User: The target is an ester cyclase from Alphaproteobacteria: MTPAELVEGLYADCLNKRQLDRLDEYLAPGFVGANGENGPEGFRRTIERMVTAFPDLQFEIEDLFAADDKVCLRWRFRAAQLGPLAGVAATGKMVVQEGIAIYHASDGKLSRAWLQVDRLGVLQQIGAVTL

The starting nanobody, numbered sequentially like the target, is: DVQLVESGGGLVQAGGSLRLSCAASGFTFSDYNMTWGRQAPGKGREWVSGIIQDDSVKAYASSVKGRFTISRDNAKNTLYLQMNNLKPEDTALYYCARGPNPKRKILAFYWGQGTQVTVSS

Predicted starting complex, target first:
């Protein structure tokens, strides 16, 4: 699989279909996630936290650029907050979250990720923060 | 075995009402968030409404908010969708679903077979 195909598959199969037993098809054992996630198991825990807060979330890839061993993508999702998020109990509010991620590929699998995400915007949408 | 059986669909004139039911078995109903989704001909499945385990929080897609009401009866293992002021664009196959429970390592929705709702103009 090309680096772009790895990222597209990760989002389609694991993140959107919740096929988390397939994470090791896309992520290297030594994968380092944006928040220090270690390997497929670390990434699984991140997905589990997201699904707890947003059980119906579905990622949409808005842009995807690949060059050599690097993939950059802009994604977003819309979902209702139906579980706790950052200490805030479920509000039922529809949330739009957007992000930009960069993935590196090595030896046919993703080896590292960086992420920028509008976390403040999400907290504002659920009423946890007022600026 | 997990089973979700939707009922209450049918043909109705625009402006009318229907109440859908979803009978659940094979799992502890009160441990799960529940969801209604729908699929119109030639379109993907869309989320319609969700409700948490104790029904204290409910959420709706903008297209149905104010017209549809989700509810649940945990004693009867039944999920409901009251649909008022129906429009032709509400015509779809309506599915109920058991939501994820990560504490039980269940990370995907489980969908029922669906019940057809057809709204004539």
């Amino acid at each position: 699989m090309t680096p772009a195909e790895l990222v597209e598959g990760l989002y389609a199969d694991c993140l959107n279909k919740r096929q988390l037993d397939r994470l090791d098809e896309y992520l290297a054992p030594g994968f380092v996630g944006a928040n220090g996630e270690n390997g497929p198991e670390g990434f699984r825990r991140t997905i589990e936290r997201m699904v707890t807060a947003f059980p119906d979330l579905q990622f949409e890839i808005e842009d995807l650029f690949a060059a050599d061993d690097k993939v950059c993508l802009r994604w977003r999702f819309r979902a209702a907050q139906l579980g706790p998020l950052a200490g805030v109990a479920a509000t039922g509010k529809m949330v739009v979250q957007e992000g930009i991620a960069i993935y590196h590929a090595s030896d046919g699998k993703l080896s590292r990720a960086w992420l920028q995400v509008d976390r403040l915007g999400v907290l504002q949408q659920i009423g946890a923060v007022t600026l | 075995d997990v089973q979700l059986v939707e009922s209450g669909g049918g043909l109705v004139q625009a402006g009318g009402s229907l109440r859908l039911s979803c009978a659940a078995s094979g799992f502890t109903f009160s441990d799960y968030n529940m969801t209604w989704g729908r699929q119109a001909p030639g379109k993907g499945r869309e989320w319609v409404s969700g409700i948490i385990q104790d029904d204290s929080v409910k959420a709706y897609a903008s297209s149905v908010k104010g017209r549809f009401t989700i509810s649940r009866d945990n004693a009867k293992n039944t999920l409901y969708l009251q649909m008022n002021n129906l429009k032709p664009e509400d015509t779809a196959l309506y599915y109920c679903a058991r939501g994820p429970n990560p504490k039980r390592k269940i990370l995907a929705f489980y969908w029922g077979q669906g019940t057809q709702v057809t709204v004539s103009s």

Expert: Every structure and every shift in binding described here comes from a computational model, not from measurement.

User: Which ranks higher, the Phe109Asn mutant or the starting nanobody?

Expert: The starting nanobody is predicted to bind far more strongly. Its Phe109, in CDR3, lies against the target's Pro55 and Asp56, while the mutant cannot be placed reliably. An aromatic face suits a proline ring, and small, polar asparagine probably cannot replace that surface.

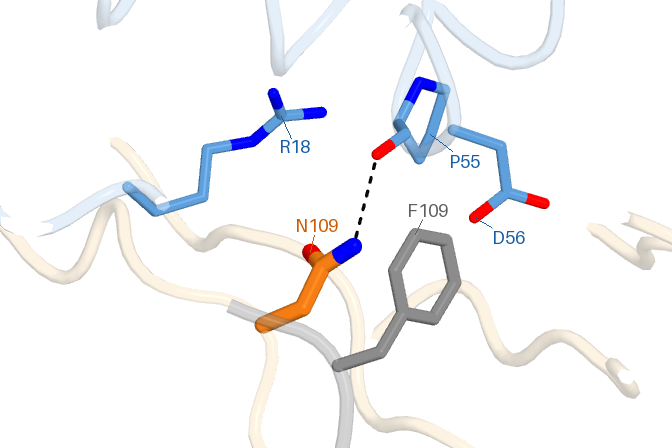
Phe109Asn, with the old side chain gray, the new one orange, and target residues Arg18, Pro55 and Asp56 blue. These views use one predicted model apiece and draw its polar contacts as dashes; a bond that most other predictions lack is treated as absent in the text.

User: Would Pro102Arg help or hurt the interaction?

Expert: Hurt, and badly, according to the prediction. Pro102 in CDR3 touches Glu48 and Thr52 on a target helix; with arginine, the binder's position becomes uncertain. Proline restricts the backbone, so a long, flexible replacement may cost both loop shape and close fit.

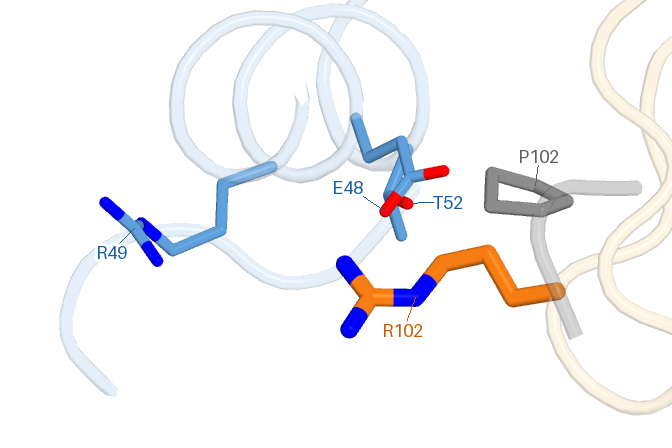
Pro102Arg laid onto the earlier pose, beside target Glu48, Arg49 and Thr52.

User: Does Leu107Asp make the nanobody bind better?

Expert: No, it is predicted to bind far worse. Leu107 in CDR3 rests against the target's Leu20 and Glu48, and no dependable arrangement emerges for the mutant. Aspartate would put a negative charge beside a hydrophobic side chain and another acid, a likely mismatch with both.

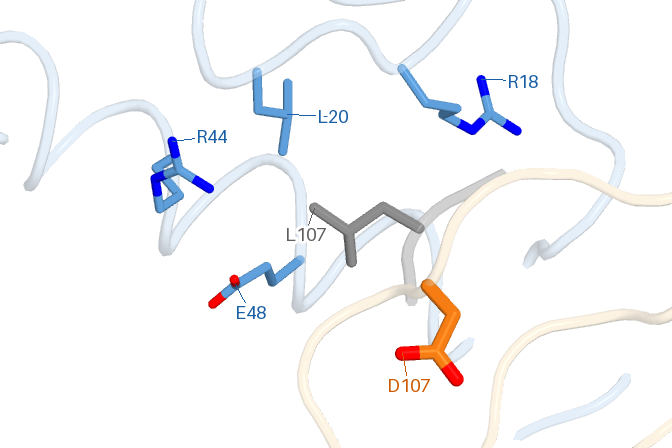
Leu107Asp laid onto the earlier pose, with target Arg18, Leu20, Arg44 and Glu48.

User: Is the effect of Val57Glu on affinity positive, negative or null?

Expert: Strongly negative in the model. Val57 in CDR2 meets Ala90 and Thr91 in a target loop, whereas the mutant's contacts are uncertain. This spot may prefer a compact, nonpolar group to a longer, charged one that needs water around it.

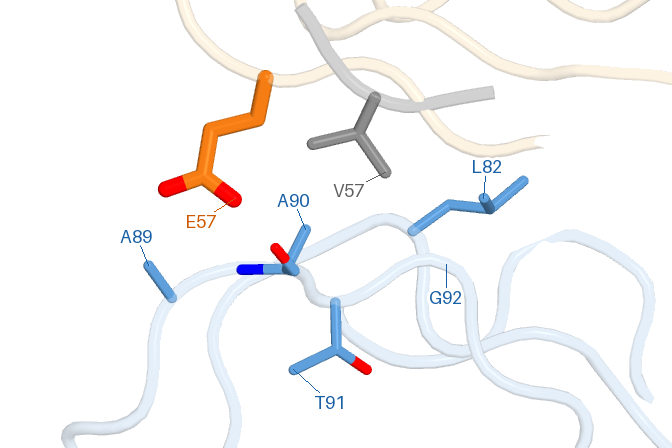
Val57Glu near target Leu82, Ala90, Thr91 and Gly92.

User: Tighter or looser binding after Leu107Val?

Expert: Much looser, as computed. Leucine reaches the target's Leu20 and Glu48, but valine yields no trustworthy complex. Both are hydrophobic, which suggests that reach or shape matters too: valine is shorter and branches closer to the backbone.

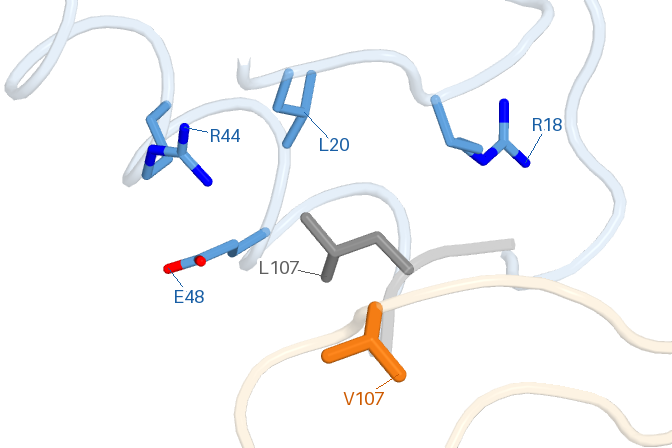
Leu107Val overlaid on the earlier pose, with target Arg18, Leu20, Arg44 and Glu48.

User: How does Ile52His rank against the best design so far?

Expert: The best design so far, still the starting one, has much stronger predicted binding. Ile52 in CDR2 makes a hydrophobic contact with the target's Leu82, and the histidine mutant has no clear placement. A flat, more polar ring is probably a poor partner for that leucine.

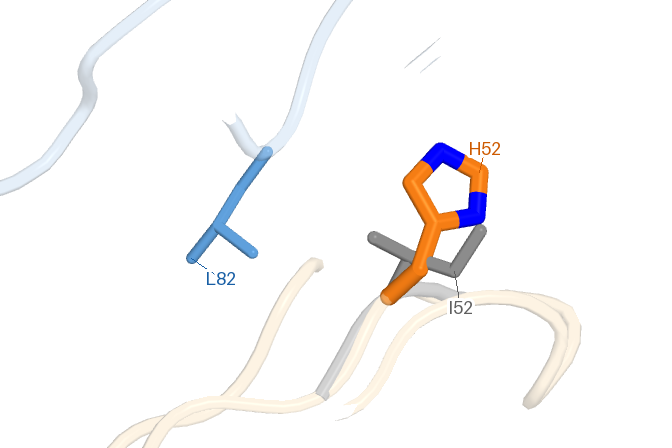
Ile52His laid onto the earlier pose, next to target Leu82.

User: Would Ala108Lys help or hurt?

Expert: Help, by a large predicted margin. Ala108 in CDR3 touches the target's Arg18, and lysine keeps that contact while reaching Gln19 in the same loop. Lysine and arginine are both positive, so the benefit may come from the longer chain covering more surface. Lys108 is carried forward.

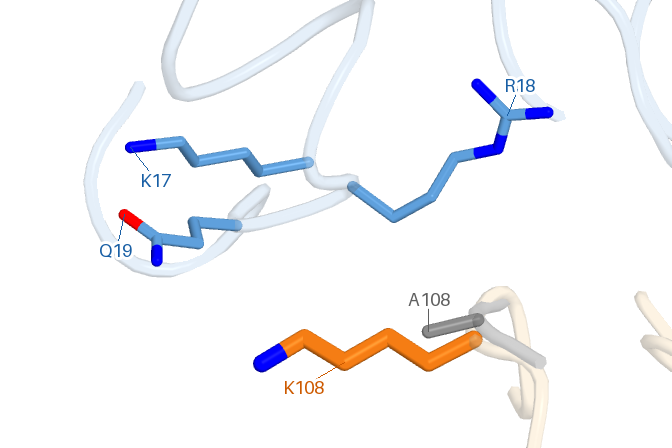
Ala108Lys alongside target Lys17, Arg18 and Gln19.

User: Does adding Asn33Ile improve binding?

Expert: Yes, predicted binding goes up. Asn33 in CDR1 hydrogen-bonds to the backbone of the target's Leu82. Isoleucine gives up that bond and nestles against both Leu82 and the target's Pro55. Covering these nonpolar residues seems to be worth more than the polar link. The best design so far now carries Asn33Ile/Ala108Lys.

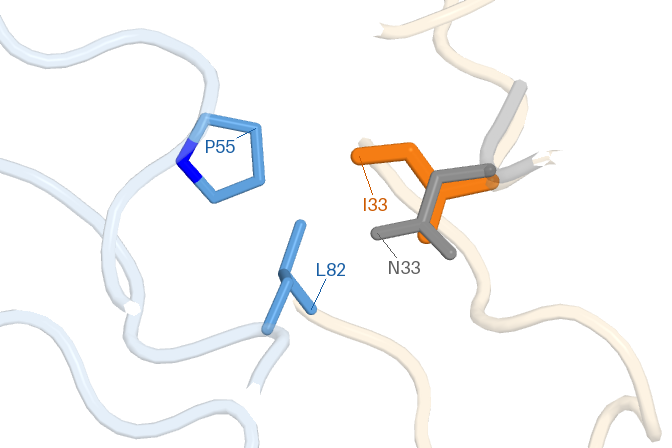
Asn33Ile with target Pro55 and Leu82.

User: On that design, is the effect of Val57Gln positive, negative or null?

Expert: Negative, with a large drop in computed affinity. Valine sits against the target's Ala90 and Thr91, while glutamine leaves the docking in doubt. Since neutral glutamine fares badly as glutamate does, length or polarity is a likelier cause than charge alone.

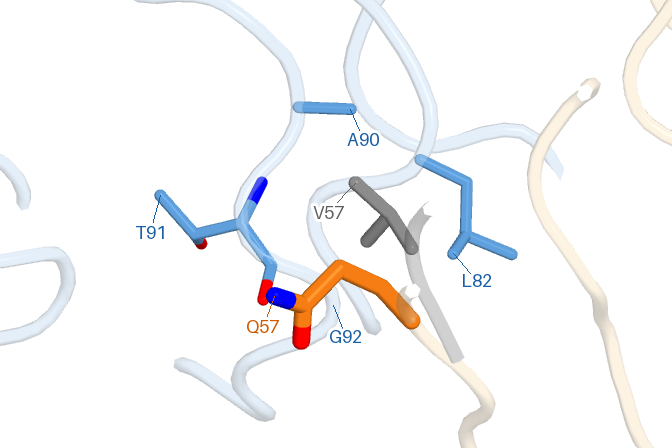
Val57Gln near target Leu82, Ala90, Thr91 and Gly92.

User: Tighter or looser with Leu107Asp, now that Ile33 and Lys108 are present?

Expert: Again far looser in the prediction. Leu107 here contacts the target's Arg18, Leu20 and Glu48, but aspartate finds no consistent partner. The binder also shifts, and its Val57, Pro100 and Pro102 lose touch with target Ala90, Val51 and Thr52, respectively. That suggests the leucine helps anchor the wider interface.

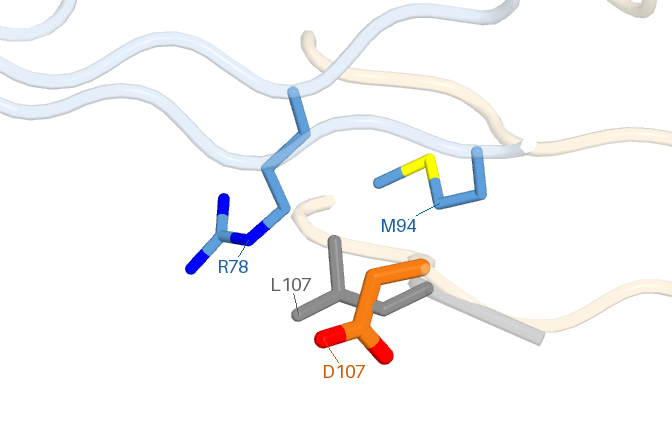
Leu107Asp, with the old binder laid onto the new pose and target Arg78 and Met94 drawn.

User: Which binds more strongly, Ala59Ser or the best design so far?

Expert: Neither; their predicted binding looks about equal. Ala59 in CDR2 lies against the target's Gly92. Serine keeps this contact and adds a hydrogen bond to the glycine's backbone. Elsewhere, binder Pro102 gains contact with target Glu48, and the backbone of binder Leu107 hydrogen-bonds to target Arg18. The contacts do not explain why no gain follows, and Ala59 stays.

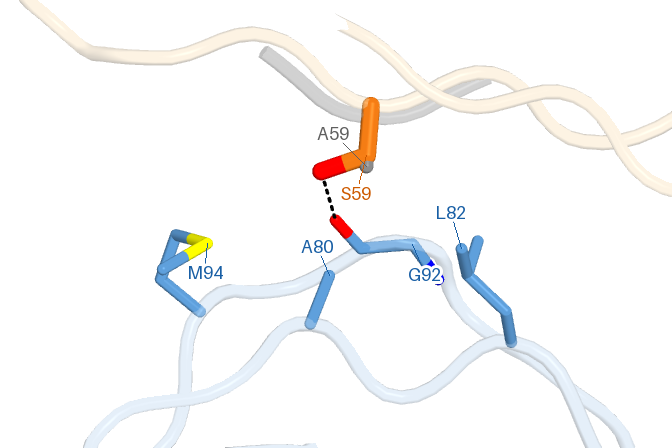
Ala59Ser among target Ala80, Leu82, Gly92 and Met94.

User: Would Leu107Ile help or hurt?

Expert: Hurt, with much weaker binding expected. Isoleucine retains contact with the target's Leu20 and Glu48 but trades Arg18 for Val51. That exchange alone hardly accounts for so large a loss. Like valine, isoleucine branches next to the backbone, so the site may depend on leucine's particular shape.

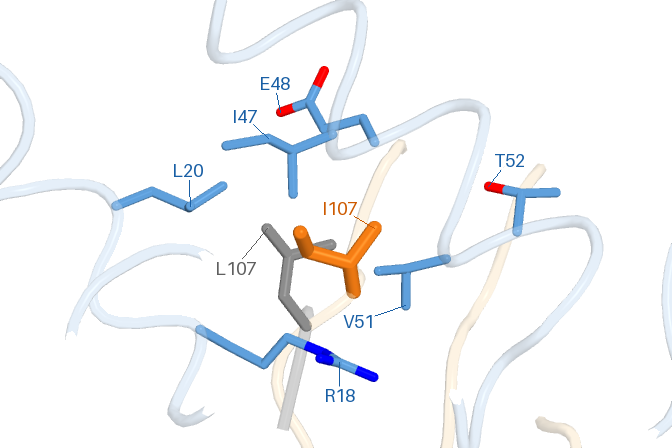
Leu107Ile with target residues including Arg18, Leu20, Glu48 and Val51.

User: Does Gly50Leu make it bind better?

Expert: No, modelled binding is far worse. Gly50 in CDR2 only grazes the target's Leu82, and the mutant cannot be positioned with confidence. Two leucines could pair well in principle, but there may be no room for a bulky side chain here.

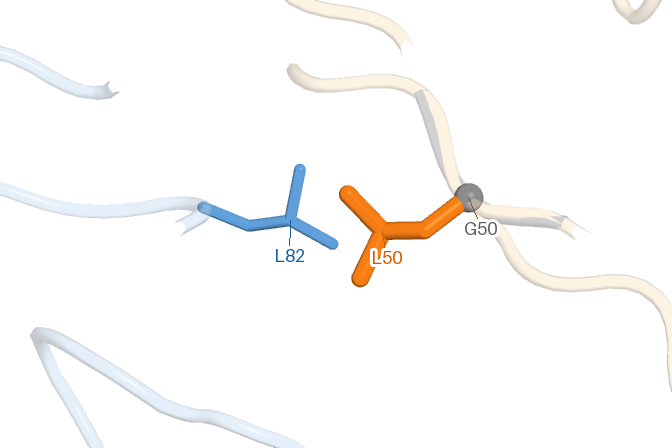
Gly50Leu overlaid on the earlier pose, beside target Leu82.

User: Is Val57His positive, negative or null for affinity?

Expert: Sharply negative, the model predicts. Valine's contacts with target Ala90 and Thr91 give way to an uncertain complex. Histidine, glutamine and glutamate are all larger and more polar than valine, so either property could be responsible.

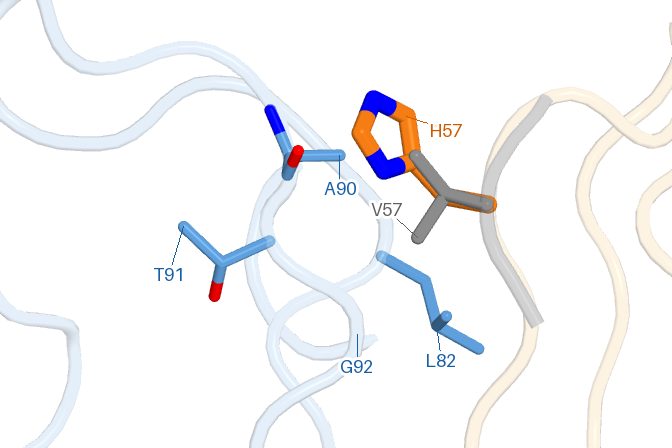
Val57His near target Leu82, Ala90, Thr91 and Gly92.

User: Tighter or looser after Pro102Asn?

Expert: Predicted binding is much looser. In the best design so far, Pro102 presses against the target's Thr52, whereas asparagine merely brushes Thr52 and Glu48. As with arginine, losing the compact, rigid ring probably loosens the fit of CDR3 against the helix.

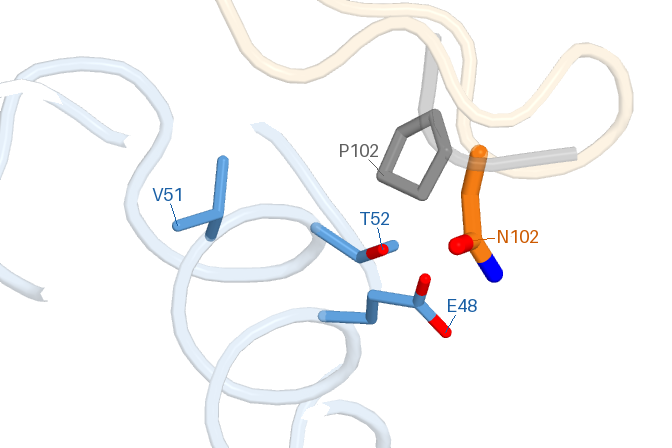
Pro102Asn facing target Glu48, Val51 and Thr52.

User: Which design is best overall?

Expert: The Asn33Ile/Ala108Lys mutant. It is predicted to bind far better than the start, though confidence in its modelled interface is only moderate.

Its sequence is: DVQLVESGGGLVQAGGSLRLSCAASGFTFSDYIMTWGRQAPGKGREWVSGIIQDDSVKAYASSVKGRFTISRDNAKNTLYLQMNNLKPEDTALYYCARGPNPKRKILKFYWGQGTQVTVSS

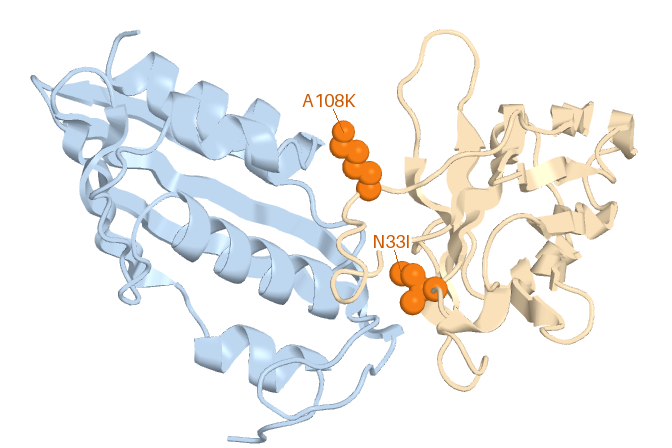
The whole complex, with the target pale blue, the binder pale orange and the Asn33Ile/Ala108Lys side chains as orange spheres.

User: What does this target want from a binder?

Expert: The predictions favor a closely fitted, largely nonpolar surface. In the binder's CDR3, that means aromatic Phe109 against target Pro55 and Asp56, rigid Pro102 against Thr52, and leucine specifically at 107, against Arg18, Leu20 and Glu48. At binder position 108, long lysine is preferred to alanine beside target Arg18, although its contact with Gln19 does not persist in the final model.

Around the target's Leu82, the binder does best with hydrophobic Ile33 and Ile52 and tiny Gly50. Compact Val57 suits target Ala90 and Thr91, and binder position 59 accepts alanine or serine. The binder's Trp47 meets target Asp56, Ala80 and Met94, and its Pro100 meets Val51 and Pro55, but no mutant tests either.

The predictions argue against larger polar residues at binder positions 52 and 57, bulk at 50, a small polar residue at 109, giving up proline at 102, and even conservative changes at 107.